Researcher: The starting design is a 65-residue minibinder: QSQAEKFENLVNQAVEIVRREGEFSEEDIRRFFKIALRQGGVDDLEHFQFMLIAHMRQVGKKLAQ

Its target is a predicted DNA-binding protein of the MmcQ/YjbR family, from the Terrabacteria group: MTEKRDWSEVRDAVREFALGLPGAVEEFPWGECVIKVNKKIFVFLGVGDGSHPPAVTVKLTDADAHAHALSMPGARPAGYGLGKSGWVWLPLDEEGAPPAALLCDWAEESYRVVAPKRLVTELDSAALPGEGEGG

Backbone model:
Amino acid sequence: MTEKRDWSEVRDAVREFALGLPGAVEEFPWGECVIKVNKKIFVFLGVGDGSHPPAVTVKLTDADAHAHALSMPGARPAGYGLGKSGWVWLPLDEEGAPPAALLCDWAEESYRVVAPKRLVTELDSAALPGEGEGG
Amino acid sequence: QSQAEKFENLVNQAVEIVRREGEFSEEDIRRFFKIALRQGGVDDLEHFQFMLIAHMRQVGKKLAQ
């Protein structure tokens, strides 16, 4: 039982989640979607029209998160030297591709690596009042 | 020329090297980033590297059409 083309919903979920983070803005250099905070990219989404293999690229410097992301089907260090800085390219149309929830967790980790400390603090402060509901 | 136009020019030149030579080495990346720094239009290496990816994907998309 294989579901076709869940990747656009996953991509959209990651995009919406990332844009909800403090100071996040979307830009489209040469038509490729990037999401930035303080002028620095923290998620690269590319195009969602099917013209290229759909993927999410995020920066993961925590060793466990990085290794986990690289273990995903088809995952590779990002090109043009970005892999040495912790960027992982994660295809969405592979069997066993990460679910949206995990990709959103990694997008937030990428944000925490890239964003200035005061915005990370703002993110943490906004989470505290509601954090106890889950547990 | 504006700094944005100088930066786009520089990225276009880098893409031409990739088209002719088949790659853009770490040495090429550093060389072109030094130029970008001197021009004052960019000060972030990762931004420059992502612009290469975005432009190359756009070139590949046009070729697939």

How does the binder sit?

Modeller: Every structure and binding effect here is computed, not measured. The binder mainly presents helix 3. Its Phe50 rests against target Ile41, Phe44, Thr57, Leu82 and Trp87, while its Leu52 and Ile53 meet target Tyr80 and its Met51 meets target Pro29 and Trp30. Binder Asp44 and Glu46 form salt bridges with target Lys40 and Lys59, respectively.

Researcher: What comes of the first step, the binder swaps p.Gly41Leu and p.Met51Phe?

Modeller: Predicted binding is improved, and this becomes the running best. Binder Phe51 keeps methionine's contact with target Trp30 but not Pro29, while loop position 41 has no lasting contact before or after. Binder His47 and Phe50 also gain target Trp30, though binder Gln58 loses it. Aromatic packing around that tryptophan may help, but neither swap can be credited alone.

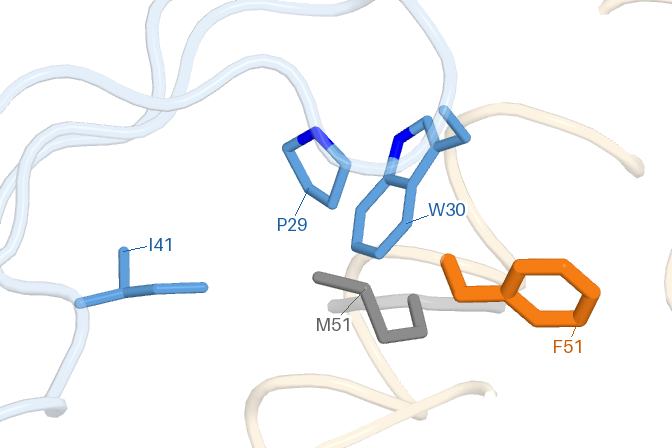
The p.Met51Phe swap, with the old side chain gray, the new one orange and target Pro29, Trp30 and Ile41 blue. Throughout, dashed lines are the polar contacts of just the one model drawn; the description keeps to bonds found in a majority of the models.

Researcher: What about p.Ala64Glu, at the end of helix 3?

Modeller: Predicted binding is unchanged, so alanine stays. Neither side chain keeps in touch with the target, which probably explains why the added charge matters little.

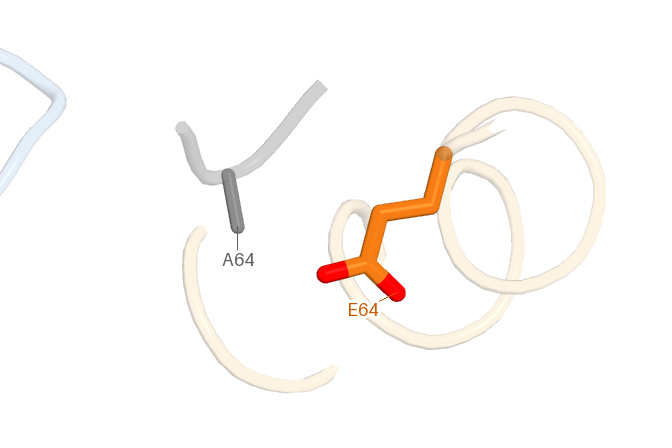
The p.Ala64Glu swap, with the old binder overlaid on the new pose and no target residue near enough to draw.

Researcher: And p.Ile29Leu, in helix 2?

Modeller: It is predicted to destabilize the complex and is dropped. Binder Ile29 lies against target Tyr80, whereas leucine only grazes it. Moving the side chain's branch point may spoil the fit against the ring.

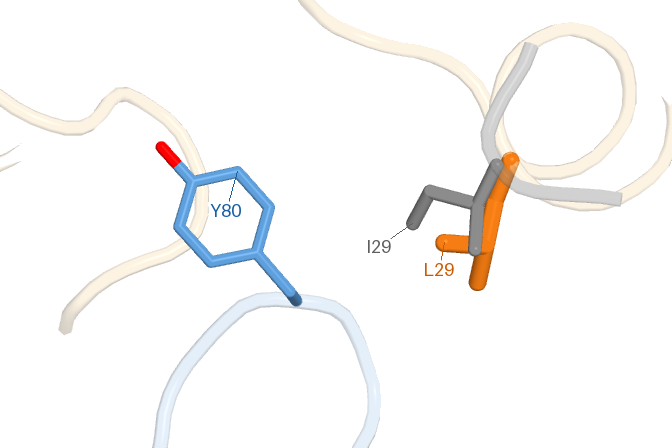
The p.Ile29Leu swap beside target Tyr80.

Researcher: How does p.Phe50Trp fare in helix 3?

Modeller: Predicted binding is greatly reduced, so phenylalanine stays. Tryptophan still meets target Ile41, Phe44, Thr57, Leu82 and Trp87, but loses Trp30. The larger double ring probably fits this mostly hydrophobic patch less well.

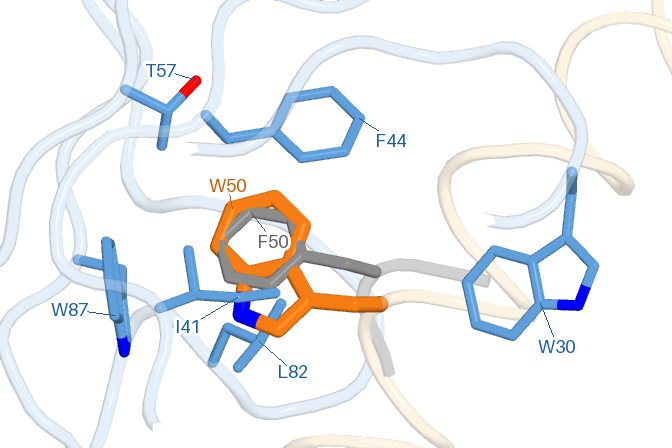
The p.Phe50Trp swap among target Trp30, Ile41, Phe44, Thr57, Leu82 and Trp87.

Researcher: What does p.Phe24Leu do?

Modeller: It leaves predicted binding about the same, and the running best stands. Both residues reach target Tyr80 from a binder loop, suggesting that this contact does not need an aromatic ring.

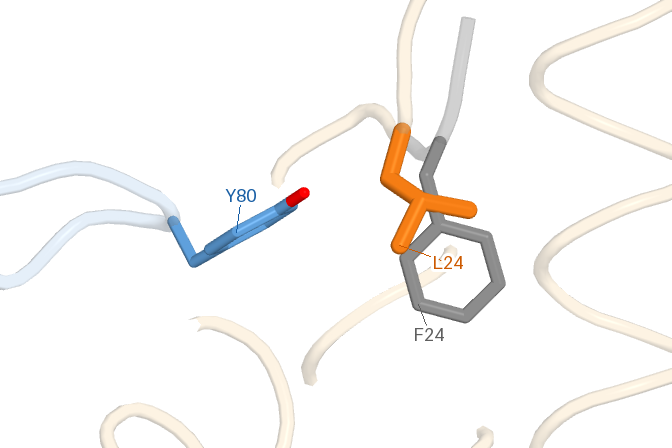
The p.Phe24Leu swap next to target Tyr80.

Researcher: What happens with p.Ile29Lys?

Modeller: This swap is predicted to stabilize the complex and joins the running best. Like isoleucine, lysine contacts target Tyr80, and its flexible chain may follow the ring better than leucine's branched one. Elsewhere, binder Phe7 gains target Trp30 and binder Ile53 gains target Phe44. There are losses too, including the salt bridge from binder Glu26 to target Lys84, so the contacts offer no simple explanation.

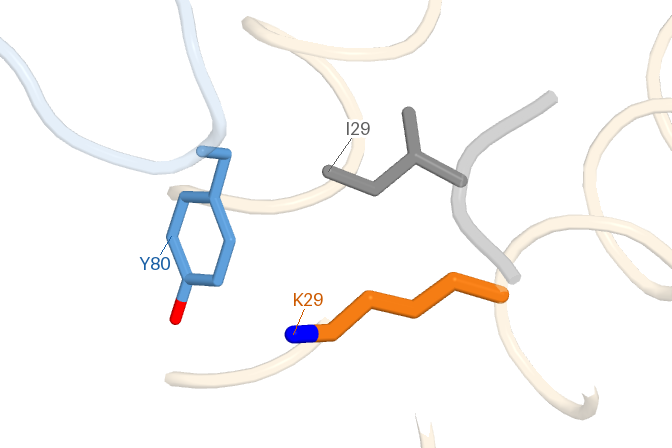
The p.Ile29Lys swap with target Tyr80.

Researcher: And p.Ala54Asn, in helix 3?

Modeller: Predicted binding is sharply reduced, and alanine is retained. Its methyl group sits against target Trp30 and Glu32; with asparagine, the binder cannot be placed reliably. A larger, polar group may simply lack room there.

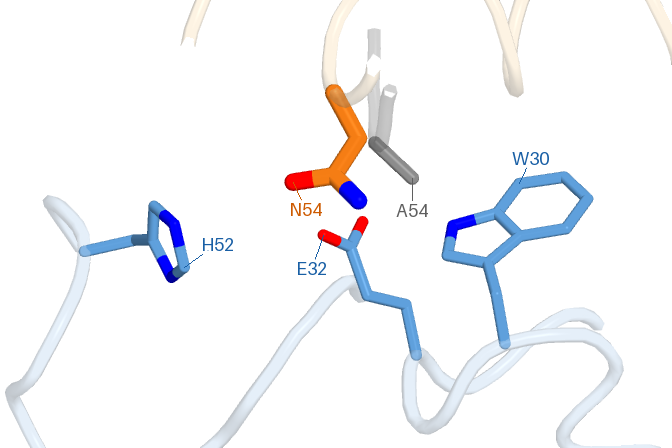
The p.Ala54Asn swap with target Trp30, Glu32 and His52.

Researcher: How about p.Leu41Trp, in the loop before helix 3?

Modeller: That reduces predicted binding, so leucine stays. Binder Leu41 only brushes target Trp30, and tryptophan does no more than brush target Pro29 and Trp30. The extra bulk finds no firm contact, though that alone does not explain the decline.

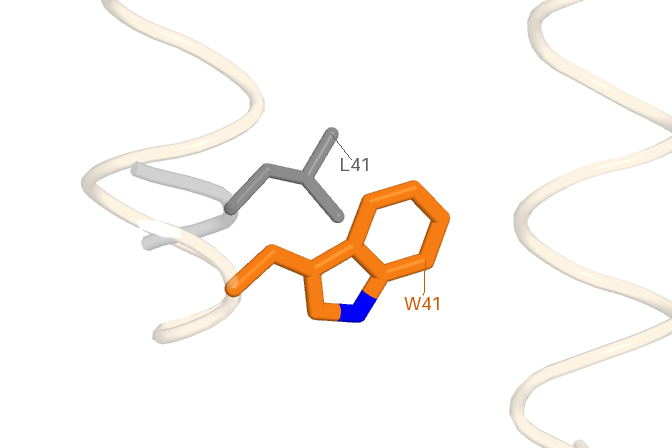
The p.Leu41Trp swap, with no target residue close enough to show.

Researcher: What follows from pairing p.Gln49Leu with p.Arg57Gln?

Modeller: The pair is predicted to destabilize the complex severely, and neither is kept. In helix 3, binder Gln49 hydrogen-bonds to the backbone of target Tyr80, while binder Arg57 forms a salt bridge with target Glu32 and a hydrogen bond with target His52. The variant has no trustworthy placement. Leucine's side chain cannot hydrogen-bond and glutamine has no charge, so either change could be responsible.

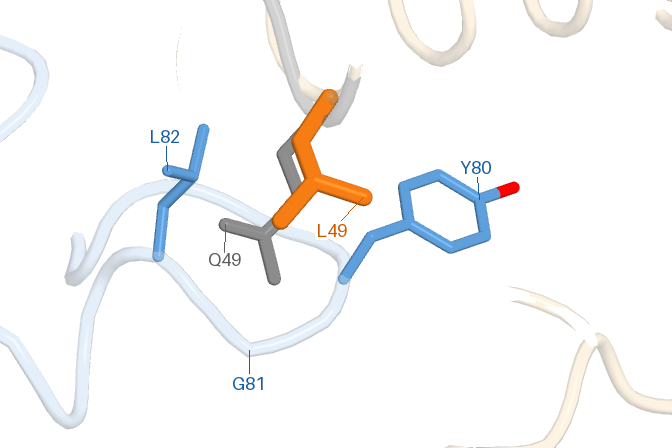
The p.Gln49Leu swap near target Tyr80, Gly81 and Leu82.

Researcher: What about a step combining p.His47Glu, p.Gln49Arg and p.Gly60Glu, all in helix 3?

Modeller: Predicted binding is improved, and all three enter the running best. Binder Glu47 keeps histidine's contact with target Trp30 and adds a salt bridge to target Lys36. Binder Arg49 preserves glutamine's hydrogen bond to the target Tyr80 backbone and its packing along target Tyr80, Gly81 and Leu82. Binder position 60 makes no persistent contact either way, while binder Val42 gains target Trp30. The new charge pair is a plausible contributor, but this step does not isolate it.

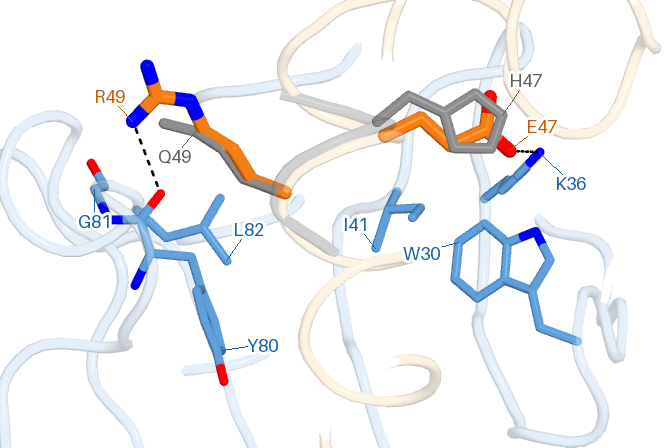
The p.Gln49Arg and p.His47Glu swaps with target Trp30, Lys36, Ile41, Tyr80, Gly81 and Leu82.

Researcher: And p.Phe50Tyr together with p.Arg57Lys?

Modeller: Together they greatly reduce predicted binding and are discarded. Binder Tyr50 touches the same target residues as phenylalanine. Binder Lys57 keeps the salt bridge to target Glu32 but loses the hydrogen bond to target His52. The cost could come from that loss, from putting a hydroxyl in hydrophobic surroundings, or from both.

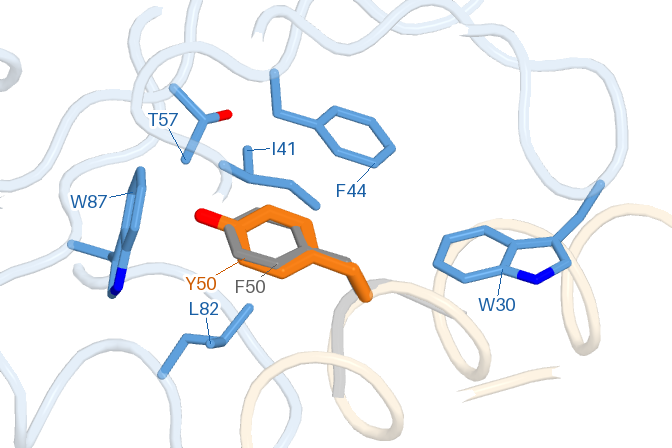
The p.Phe50Tyr swap amid target Trp30, Ile41, Phe44, Thr57, Leu82 and Trp87.

Researcher: What is the effect of p.Glu47Phe?

Modeller: It is predicted to destabilize the complex strongly, so glutamate stays. Binder Glu47 touches target Trp30 and pairs with target Lys36, whereas the phenylalanine variant has no dependable binding arrangement. Since histidine is accommodated here earlier, the position may favor polar side chains generally, with an acid well suited to the nearby lysine.

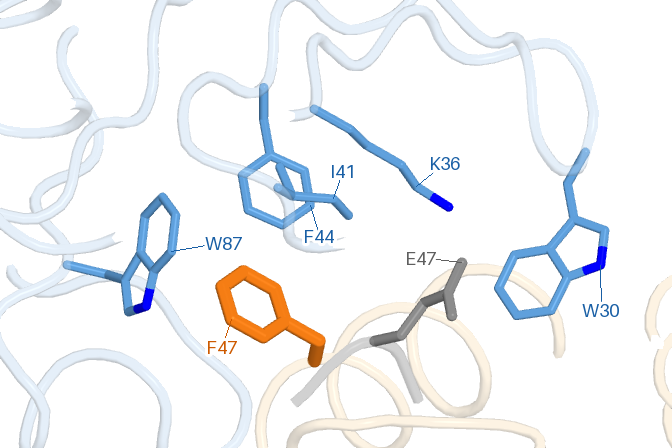
The p.Glu47Phe swap with target Trp30, Lys36, Ile41, Phe44 and Trp87.

Researcher: How do p.Phe7Leu, p.Asp44Leu and p.Glu46Asp do as a group?

Modeller: Predicted binding is much reduced, and the running best holds. Beforehand, binder Phe7 in helix 1 touches target Trp30, binder Asp44 pairs with target Lys40, and binder Glu46 pairs with target Lys59 and hydrogen-bonds to target Trp87. Afterwards, the binder's position is uncertain. Removing one acid and shortening another could break those polar links, but the three effects cannot be separated.

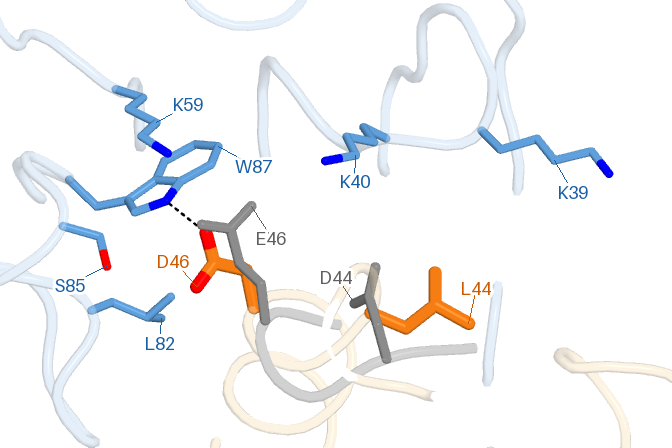
The p.Glu46Asp and p.Asp44Leu swaps with target Lys39, Lys40, Lys59, Leu82, Ser85 and Trp87.

Researcher: What about p.Asp44Tyr by itself?

Modeller: Predicted binding is again greatly reduced, so aspartate remains in this loop. Tyrosine cannot supply the salt bridge to target Lys40, and no convincing placement emerges. That suggests the negative charge matters, although the ring's bulk could also interfere.

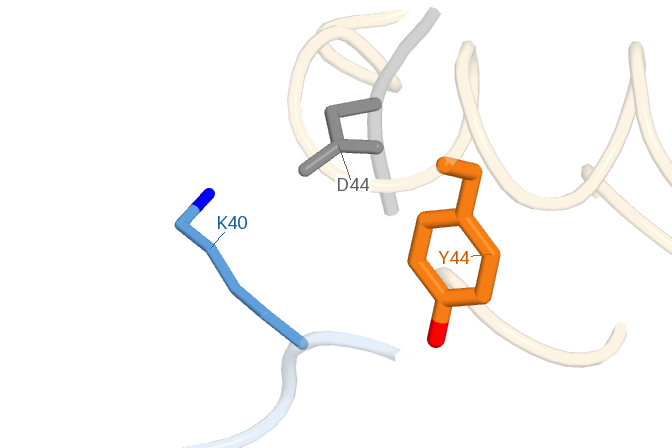
The p.Asp44Tyr swap beside target Lys40.

Researcher: What comes of p.Phe7His with p.Glu46Met?

Modeller: These swaps are predicted to destabilize the complex substantially, and both are left behind. Binder His7 still meets target Trp30. Binder Met46, in helix 3, only skims target Leu82, Ser85 and Trp87, losing the salt bridge to target Lys59 and the hydrogen bond to target Trp87. Those losses suggest a cause, though a contribution from histidine cannot be excluded.

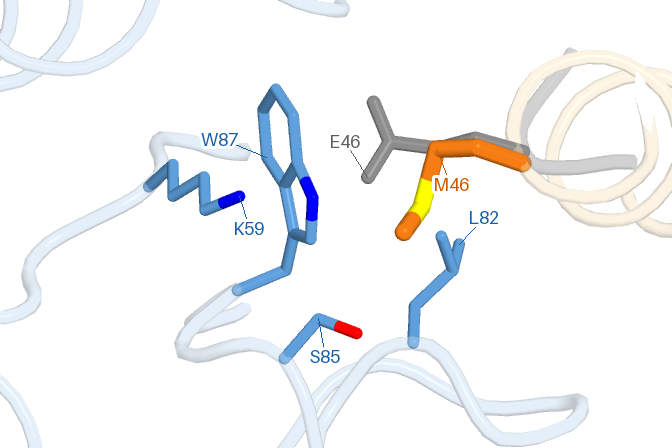
The p.Glu46Met swap near target Lys59, Leu82, Ser85 and Trp87.

Researcher: And the combination of p.Leu41Asn, p.Phe50Trp and p.Ala54Ile?

Modeller: It reduces predicted binding steeply, and none is adopted. In the running best, the backbone of binder Leu41 hydrogen-bonds to target Trp30, which binder Phe50 and Ala54 also touch. The variant's contacts cannot be read with confidence. Tryptophan at binder position 50 is already unfavorable alone, and isoleucine may crowd position 54 as asparagine seems to, but each swap's share is unknown.

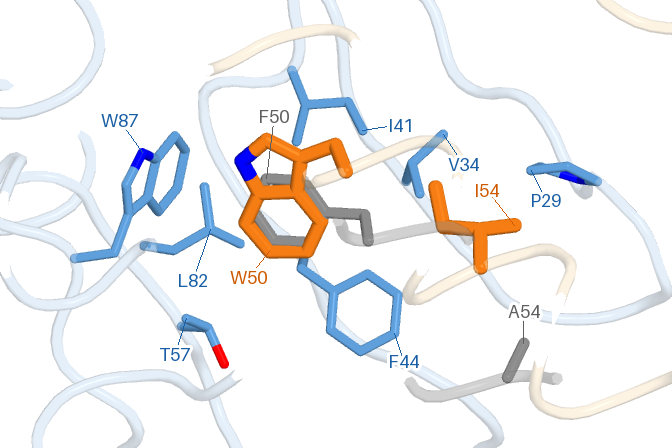
The p.Phe50Trp and p.Ala54Ile swaps with target Pro29, Val34, Ile41, Phe44, Thr57, Leu82 and Trp87.

Researcher: How does p.Phe50Met compare with the running best?

Modeller: Predicted binding is reduced, so phenylalanine stays. Methionine reaches the same target residues: Trp30, Ile41, Phe44, Leu82 and Trp87. The contacts therefore do not explain the difference, though a flexible chain may fill the space less snugly than a flat ring.

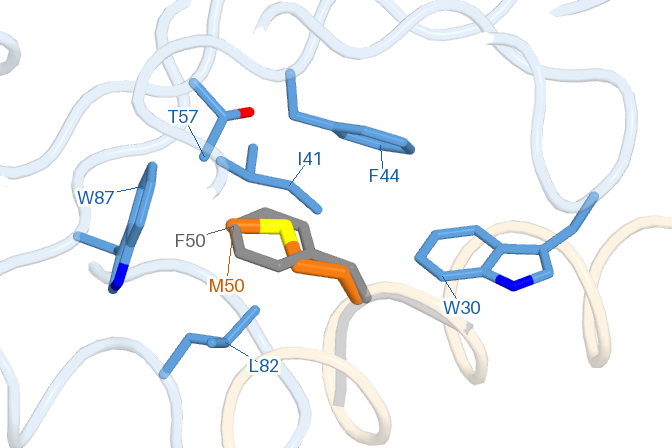
The p.Phe50Met swap among target Trp30, Ile41, Phe44, Thr57, Leu82 and Trp87.

Researcher: What about p.Ile53Leu, in helix 3?

Modeller: The swap is predicted to destabilize the complex and is not kept. Both side chains lie against target Phe44 and Tyr80, so any advantage of isoleucine presumably comes from finer details of shape.

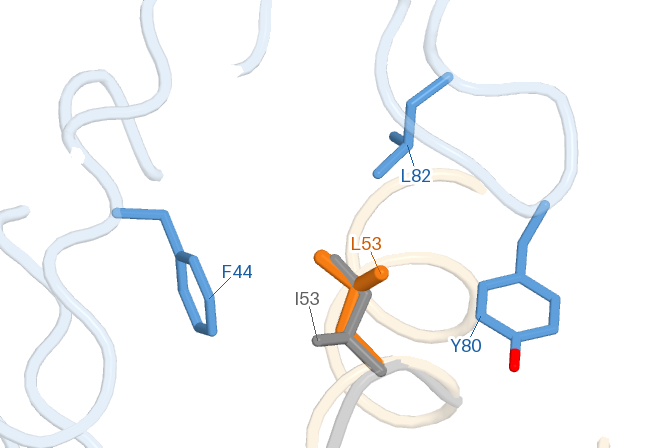
The p.Ile53Leu swap with target Phe44, Tyr80 and Leu82.

Researcher: Which design is best overall?

Modeller: The one carrying p.Ile29Lys, p.Gly41Leu, p.His47Glu, p.Gln49Arg, p.Met51Phe and p.Gly60Glu. Its predicted binding is greatly improved over the start, and its interface is modelled with confidence. Its sequence is: QSQAEKFENLVNQAVEIVRREGEFSEEDKRRFFKIALRQGLVDDLEEFRFFLIAHMRQVEKKLAQ

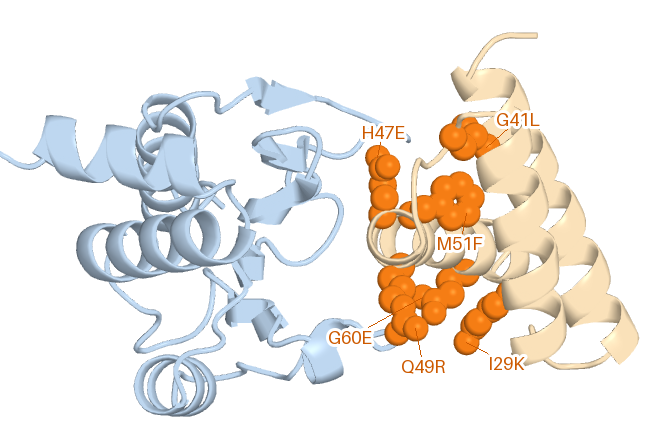
The whole final complex, with the target pale blue, the binder pale orange and side chains that differ from the start as orange spheres.

Researcher: So what does this target want from a binder?

Modeller: The predictions favor a closely fitted hydrophobic face on helix 3. That means binder Phe50 against the patch around target Phe44 and Trp87, binder Ile53 against target Phe44 and Tyr80, and a small binder Ala54 beside target Trp30 and Glu32. The best design also surrounds target Trp30 with its own Phe7, Val42 and Phe51.

Around that face, they favor complementary charges: binder Asp44, Glu46 and Glu47 for target Lys40, Lys59 and Lys36, respectively, and binder Arg57 for target Glu32. At binder position 49, glutamine or arginine supplies a hydrogen bond to the target Tyr80 backbone. At binder position 29, lysine is preferred to isoleucine or leucine.

On the binder, the predictions argue against replacing those acids with hydrophobic residues, enlarging Ala54 or Leu41, or exchanging Phe50 or Ile53 even for similar side chains. Reaching the same target residues does not guarantee the same predicted binding.